The target, a bacterial toxin-antitoxin system protein, has this sequence: MKNKNNMKLYRVDKRLYDVGAEILPDTHYSQEFNKEDKGILEKILDDKKHILRTRKECLFLFNSLYHALIFFSKYGGYIYEVAPEKVFFRGDMNKLDNILDALRFCDEDYIDSFVNEYWKGGTHTFSPCYEYLSTKAKVIKLIDIKISQSDFKNELCSIGCIEQTPTYIRILKEQY

The starting design is a 76-residue minibinder: MKVSEIEKGLKKIPSKSDLKEAADEIIFLEKEIEKVKDKKEKVDLYVLLRLAEDDFIVMAAVKFGMYDNAKELKNV

In silico complex, binder last:
Amino acid sequence: MKNKNNMKLYRVDKRLYDVGAEILPDTHYSQEFNKEDKGILEKILDDKKHILRTRKECLFLFNSLYHALIFFSKYGGYIYEVAPEKVFFRGDMNKLDNILDALRFCDEDYIDSFVNEYWKGGTHTFSPCYEYLSTKAKVIKLIDIKISQSDFKNELCSIGCIEQTPTYIRILKEQY
Amino acid sequence: MKVSEIEKGLKKIPSKSDLKEAADEIIFLEKEIEKVKDKKEKVDLYVLLRLAEDDFIVMAAVKFGMYDNAKELKNV
Repeated sequence: MKNKNNMKLYRVDKRLYDVGAEILPDTHYSQEFNKEDKGILEKILDDKKHILRTRKECLFLFNSLYHALIFFSKYGGYIYEVAPEKVFFRGDMNKLDNILDALRFCDEDYIDSFVNEYWKGGTHTFSPCYEYLSTKAKVIKLIDIKISQSDFKNELCSIGCIEQTPTYIRILKEQY
Repeated sequence: MKVSEIEKGLKKIPSKSDLKEAADEIIFLEKEIEKVKDKKEKVDLYVLLRLAEDDFIVMAAVKFGMYDNAKELKNV
């Protein structure tokens, strides 16, 4: 079996679930998106969407453990392999970052261009970071991560590497 | 040293030196972004910075045993 119905999808979620449980969109996460720059981003995206639901009403799923692991490393939580009930859209999260960059420059032409590219399914050519939008997903299994996020940060400190985060990675973190 | 090179089987496990080089690239890009005034050039540099940060994070995760080598990350 092949194609998108057999593609492994991953959810990074702060909530603890048993196998077989259903994950729904997180109302706390939706409320966080209503703050400041995140609220502006979602309003701009909602104004030009062609799907029936707002992004806040969806779950965001990765098709890549690589990107789920990156997200976990930054924000913590749990990584689940999931089976979605319905997938409405696939977008490239790199375009969200482009929109946030353009918002910082207050450049409406770049903003409009990147928003249109996102909804057309435009992709980063070298390293797309896909988000699959769904309404709910069933937990298949918990991915076995051998060390915690805090232990990971401690290991980085112990080898003399400084964790670097630019001020505009705010979509995935609460700092700018 | 990029995670894509590890995924292609060109490298197995990142060294401490590989991590330091990746961290230095991030620091270099952050400094370049501060110098640049052109908006299009800044956007391009921010893309490169985010890619460098992602590569560093996965490199470190593989090295610290958080998950198997990066080659398996594509298929899990």

The site on the target combines a hydrophobic surface, including L65, Y66, I70, F152 and L156, with a stretch where acidic D97 and D101 lie near F105. The binder covers it mainly with helix 3 and the loop that follows. All structures and binding outcomes here come from computation, not measurement.

## Round 1: positions 42 and 49

The mutations are K to E at position 42 and L to A at position 49, both in helix 3. The variant is predicted to fall far short of the starting design, and it cannot be placed reliably on the target. Binder K42 originally rests on target F105, while L49 has no consistent contact. A new negative charge near the target's acidic residues could be responsible, as could lost support within the binder.

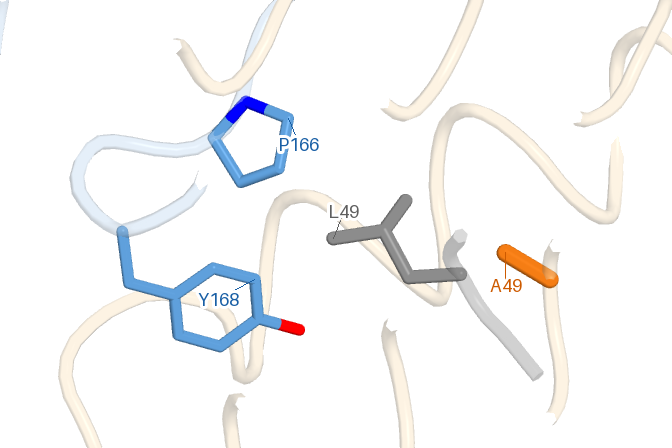
L to A at position 49, overlaid on the earlier pose near target P166 and Y168, with the old side chain gray, the new one orange and target residues blue. Dashes in these pictures mark polar contacts in a single prediction; only those that persist from model to model count as bonds in the text.

## Round 2: position 26

With I to V at position 26, predicted binding is on par with that of the working design, still the starting sequence. Binder I26, in helix 2, has no lasting contact, and valine only grazes target I171. Trimming one carbon at this margin seems to matter little, and the isoleucine stays.

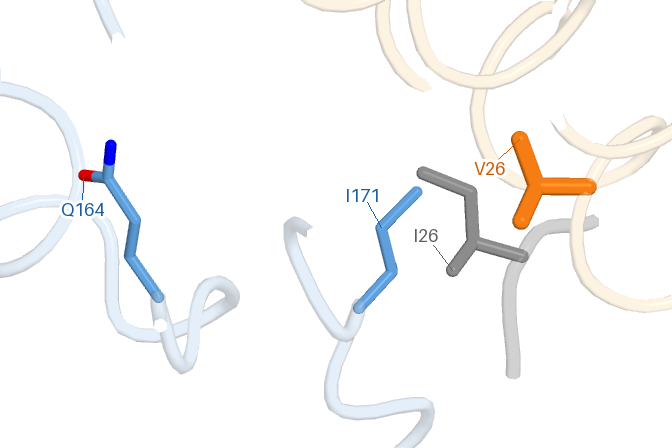
I to V at position 26, beside target Q164 and I171.

## Round 3: positions 7, 46 and 50

After E to D at position 7, Y to W at position 46 and R to F at position 50, modelled binding is sharply reduced, with no dependable pose. Binder E7 only brushes target Y66, but in helix 3, Y46 lies against target D101 and F105, and R50 forms salt bridges with D97 and D101. Phenylalanine cannot pair with those acids, a plausible cause, though the bulkier tryptophan may also interfere.

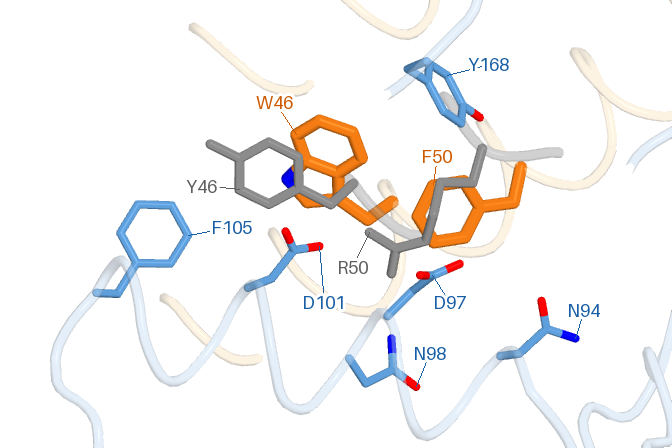
R to F at position 50 and Y to W at position 46, with target D97, D101 and F105.

## Round 4: position 47

V to L at position 47 is a predicted improvement. The valine, in helix 3, touches target H124, whereas leucine reaches both H124 and N94. The longer side chain probably fills spare room, and leucine also suits a helix better than valine does. L47 joins the working design.

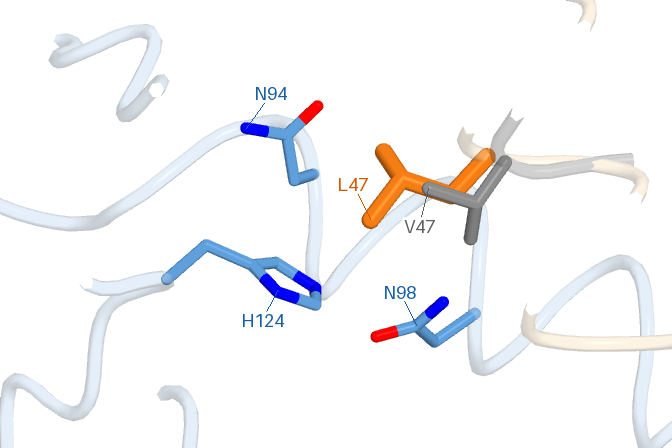
V to L at position 47, among target N94, N98 and H124.

## Round 5: positions 56 and 61

In a word, the prediction for F to L at position 56 with A to M at position 61 is neutral. Binder F56 sits against target L156, C161 and I171, and leucine trades these for Y168. Methionine keeps the alanine's contact with target F152 and adds L69 and I70, while binder D55 loses its hydrogen bond to target Y66. Gains and losses along helix 3 may cancel, and neither mutation is kept.

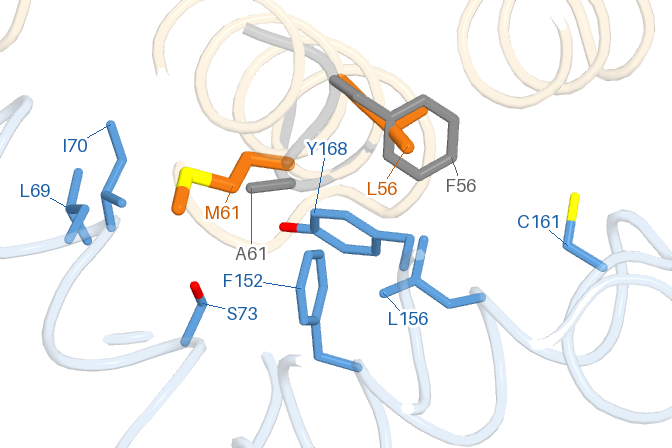
A to M at position 61 and F to L at position 56, with target L69, I70, F152, L156 and Y168.

## Round 6: positions 3, 50 and 68

With V to Y at position 3, R to S at position 50 and D to N at position 68, predicted binding deteriorates greatly, leaving no trustworthy pose. Beforehand, binder V3 meets target Y66, D68 meets target K146, and R50 bridges target D97 and D101. Both replacements of R50 accompany a collapse, which suggests that its charge matters, but neither comes alone.

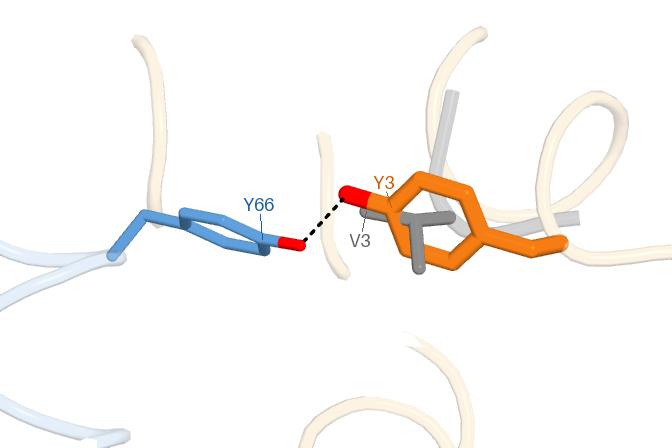
V to Y at position 3, next to target Y66.

## Round 7: position 20

The variant with K to R at position 20 matches the working design in predicted binding. The lysine, in helix 2, leans on target Y176, while arginine hydrogen-bonds to the backbone of target I159. Elsewhere, binder V43 gains packing, but the salt bridges from binder K39 to target D107 and from R50 to target D97 disappear. The trade appears even, so K20 remains.

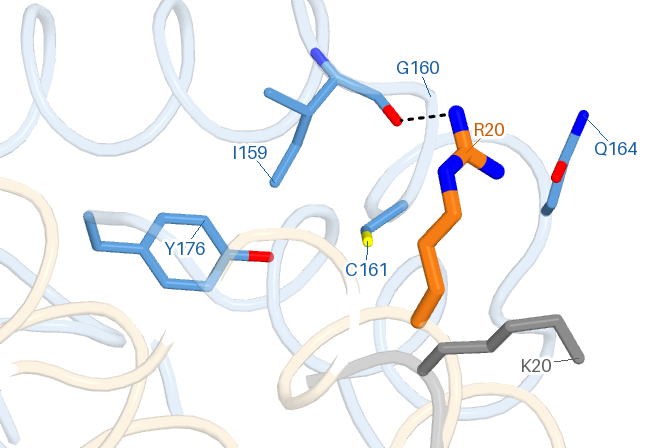
K to R at position 20, with target I159, G160 and Y176.

## Round 8: position 40

After K to Y at position 40, computed binding is far worse than that of the working design, and no reliable complex emerges. Binder K40, in helix 3, only skims target Y110, too little contact to explain such a drop. The lysine's charge or flexibility may matter.

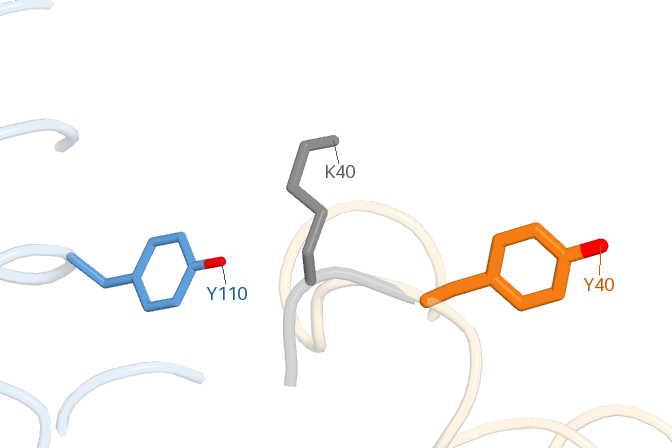
K to Y at position 40, overlaid on the earlier pose beside target Y110.

## Round 9: positions 27 and 40

Following I to K at position 27 and K to L at position 40, predicted binding is heavily reduced, again without a credible pose. Binder I27, in helix 2, has only glancing contact with target K173 and Y176, and a lysine there might repel K173. Either mutation could be at fault, though leucine, like tyrosine, removes the positive charge at position 40.

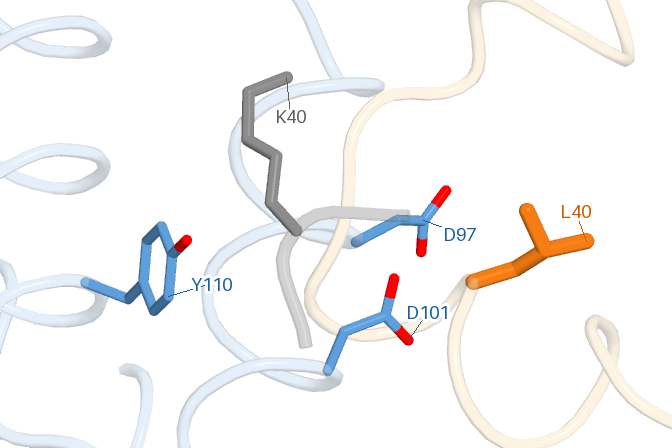
K to L at position 40, overlaid on the earlier pose with target D97, D101 and Y110.

## Round 10: positions 61, 68 and 72

Together, A to G at position 61, D to E at position 68 and E to H at position 72 are a predicted setback. Glycine largely gives up the alanine's packing on target F152. In the loop, E68 retains contact with target K146, while H72 loses a faint touch on target L65. Binder E53 gains a hydrogen bond to target T167, but glycine's poorer packing and weak helix preference may outweigh it.

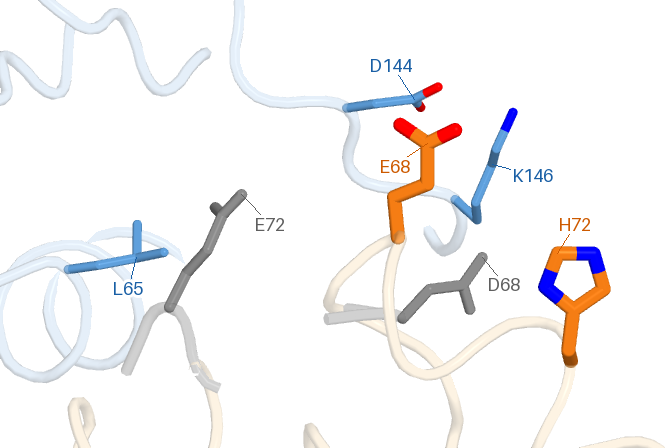
D to E at position 68 and E to H at position 72, with target L65, D144 and K146.

## Round 11: positions 3, 40 and 54

For V to A at position 3, K to R at position 40 and D to S at position 54, the computed verdict is neutral. Binder A3 lets go of target Y66, and S54 stays against target I70 but loses the aspartate's salt bridge to K74. Binder R40 packs against target Y110 and pairs with D107, which binder K39 releases. The set is not adopted, but its tolerance fits a preference for positive charge at position 40.

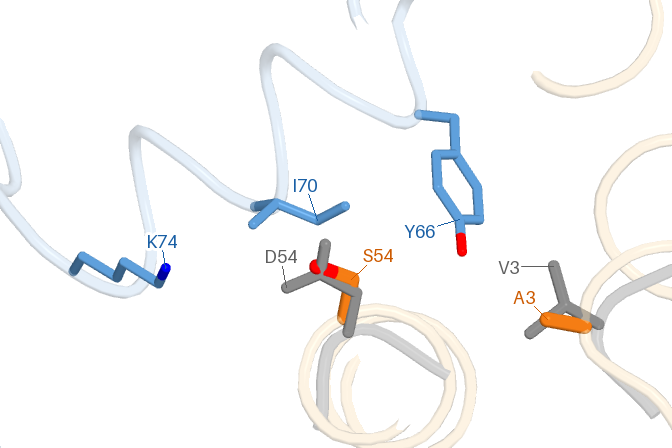
D to S at position 54 and V to A at position 3, with target Y66, I70 and K74.

## Round 12: positions 16 and 44

With K to M at position 16 and D to E at position 44, predicted binding improves greatly. Loop position 16 has no stable target contact before or after, and position 44 goes from none to brushing target H124, so direct contacts do not explain the gain. In helix 2, however, binder K20 now meets target G160 and C161, and A23 also meets C161. The pair may help the binder settle differently, perhaps because glutamate favors a helix more than aspartate does. Both are carried forward.

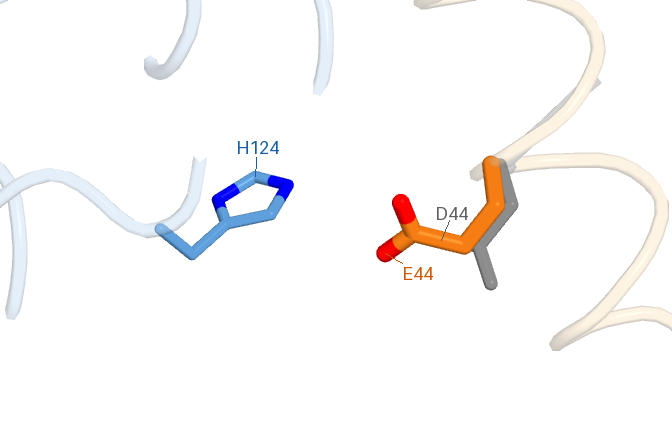
D to E at position 44, near target H124.

## Round 13: positions 23, 55 and 70

The variant with A to N at position 23, D to A at position 55 and A to P at position 70 is predicted to outperform the working design. Binder N23 keeps the packing on target C161 and adds a hydrogen bond to its backbone, while binder E30 gains one to target T167. A55 gives up the aspartate's hydrogen bond to target Y66, and loop position 70 remains off the interface. Firmer anchoring of helix 2 or a stiffer loop could contribute. All three enter the working design.

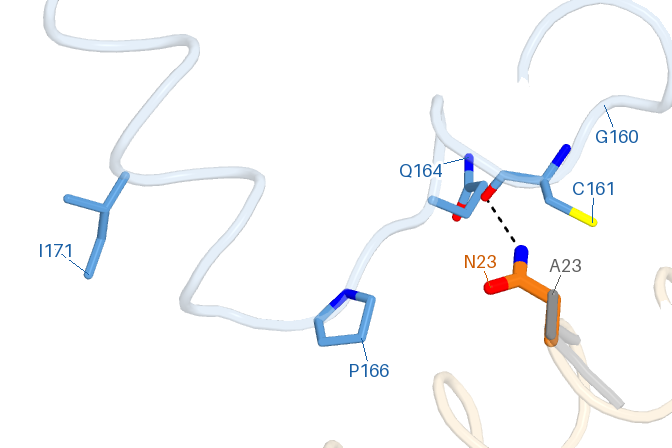
A to N at position 23, with target G160, C161 and Q164.

## Round 14: positions 57 and 74

After I to E at position 57 and K to R at position 74, modelled binding is worse than that of the working design. Binder I57, in helix 3, nestles against target I70, K74 and F152. Glutamate keeps K74 and hydrogen-bonds to target S73, but abandons both hydrophobic partners. Binder position 74 only grazes target Y66 either way, so a charge in the hydrophobic patch is the likelier cause.

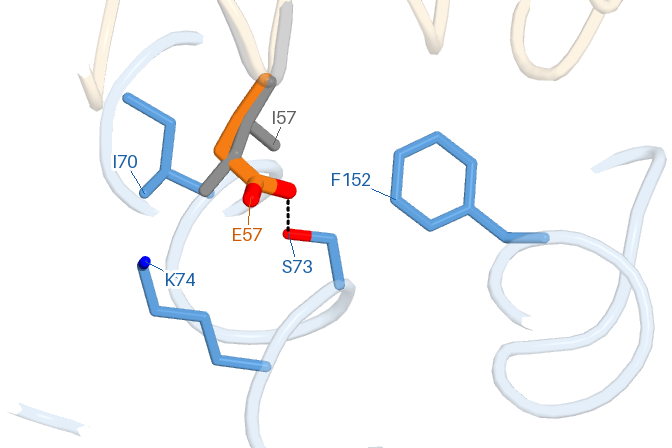
I to E at position 57, among target I70, S73, K74 and F152.

## Round 15: position 73

With L to Y at position 73, expected binding is reduced. This loop leucine touches target L65 and L69, whereas tyrosine keeps only L69. Binder M66 also loses target L69, and the hydrogen bonds from binder E30 to target T167 and from the K40 backbone to target Y110 vanish. The larger ring probably fits this spot poorly.

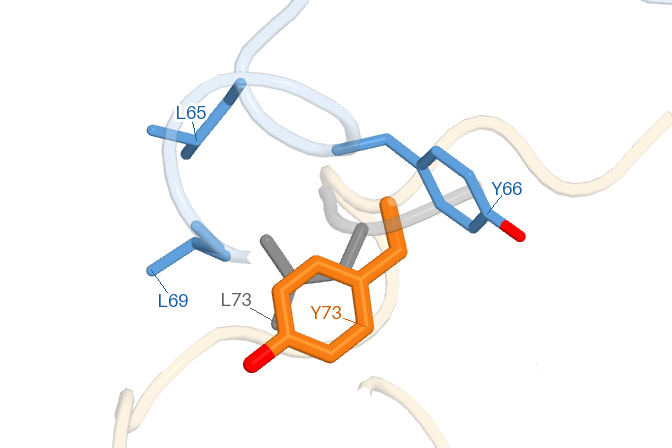
L to Y at position 73, with target L65, Y66 and L69.

## Round 16: positions 23 and 58

N to F at position 23 with V to G at position 58 is a wash in predicted binding. Binder F23 exchanges the hydrogen bond to target C161 for packing on both C161 and I171. G58 scarcely reaches target Y66 and I70, which the valine covers. Added hydrophobic contact on helix 2 may offset the loss on helix 3, and the working design is unchanged.

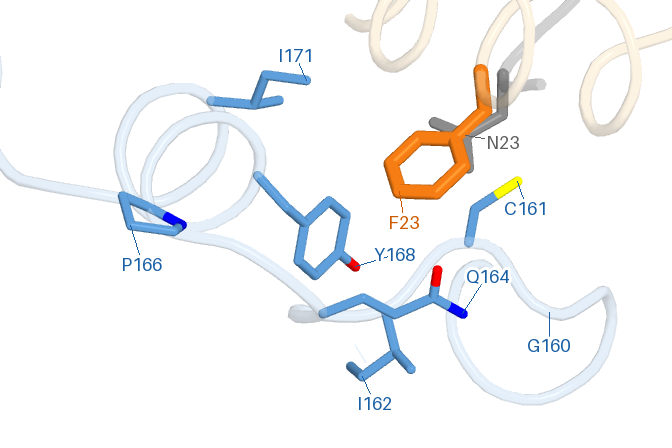
N to F at position 23, with target C161, Q164 and I171.

## Round 17: position 73

With L to K at position 73, predicted binding deteriorates. Lysine holds neither target L65 nor L69, and the losses seen with tyrosine at binder E30, K40 and M66 recur. Both results suggest that this spot suits a medium-sized aliphatic side chain.

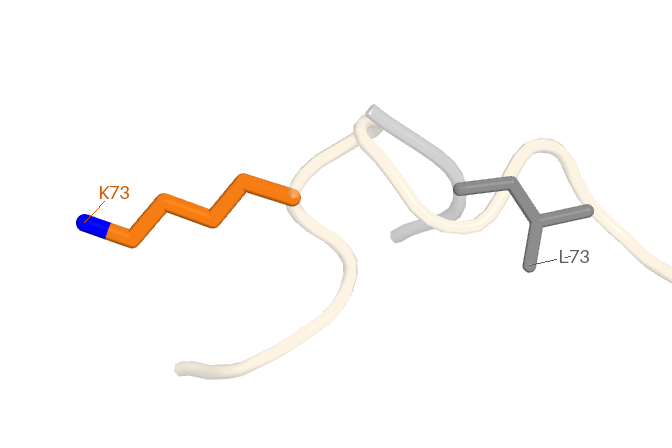
L to K at position 73, with the old binder overlaid on the new pose and no target residue near enough to draw.

## The final design

The best design comes from round 13 and is predicted to bind far better than the start, with a confidently modelled interface. It carries M16, N23, E44, L47, A55 and P70.

Its sequence is: MKVSEIEKGLKKIPSMSDLKEANDEIIFLEKEIEKVKDKKEKVELYLLLRLAEDAFIVMAAVKFGMYDNPKELKNV

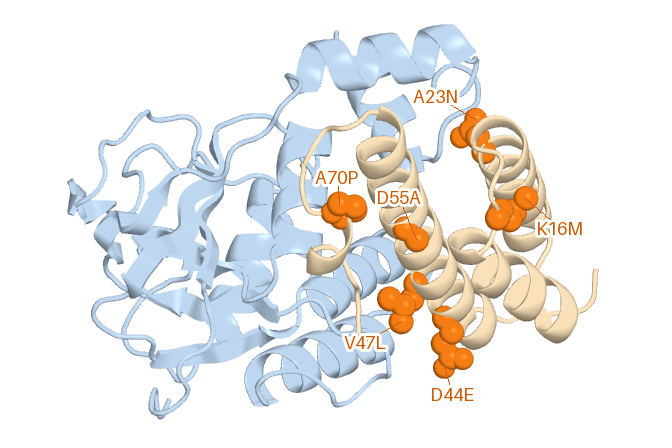
The final complex, with the target pale blue, the binder pale orange and side chains that differ from the start as orange spheres.

## What the target wants

The predictions favor hydrophobic side chains along helix 3 and the following loop. Binder I57 and F64 cover target F152, M66 reaches target L69, F72 and I147, and L73 fits against target L65 and L69. Leucine is preferred to valine at position 47, by target N94.

Near the target's acidic stretch, the models favor keeping R50 paired with D97 and D101, K42 and Y46 against F105, and lysine or arginine at position 40. On helix 2, N23 and E30 hydrogen-bond to target C161 and T167, though position 23 can also take a phenylalanine. M16 and E44 help as a pair despite little direct contact.

The predictions argue against tyrosine at position 40 and tyrosine or lysine at position 73. Less certainly, because other mutations accompany them, they also discourage removing the positive charge at position 42 or 50, placing an acid at position 57, and putting glycine at position 61.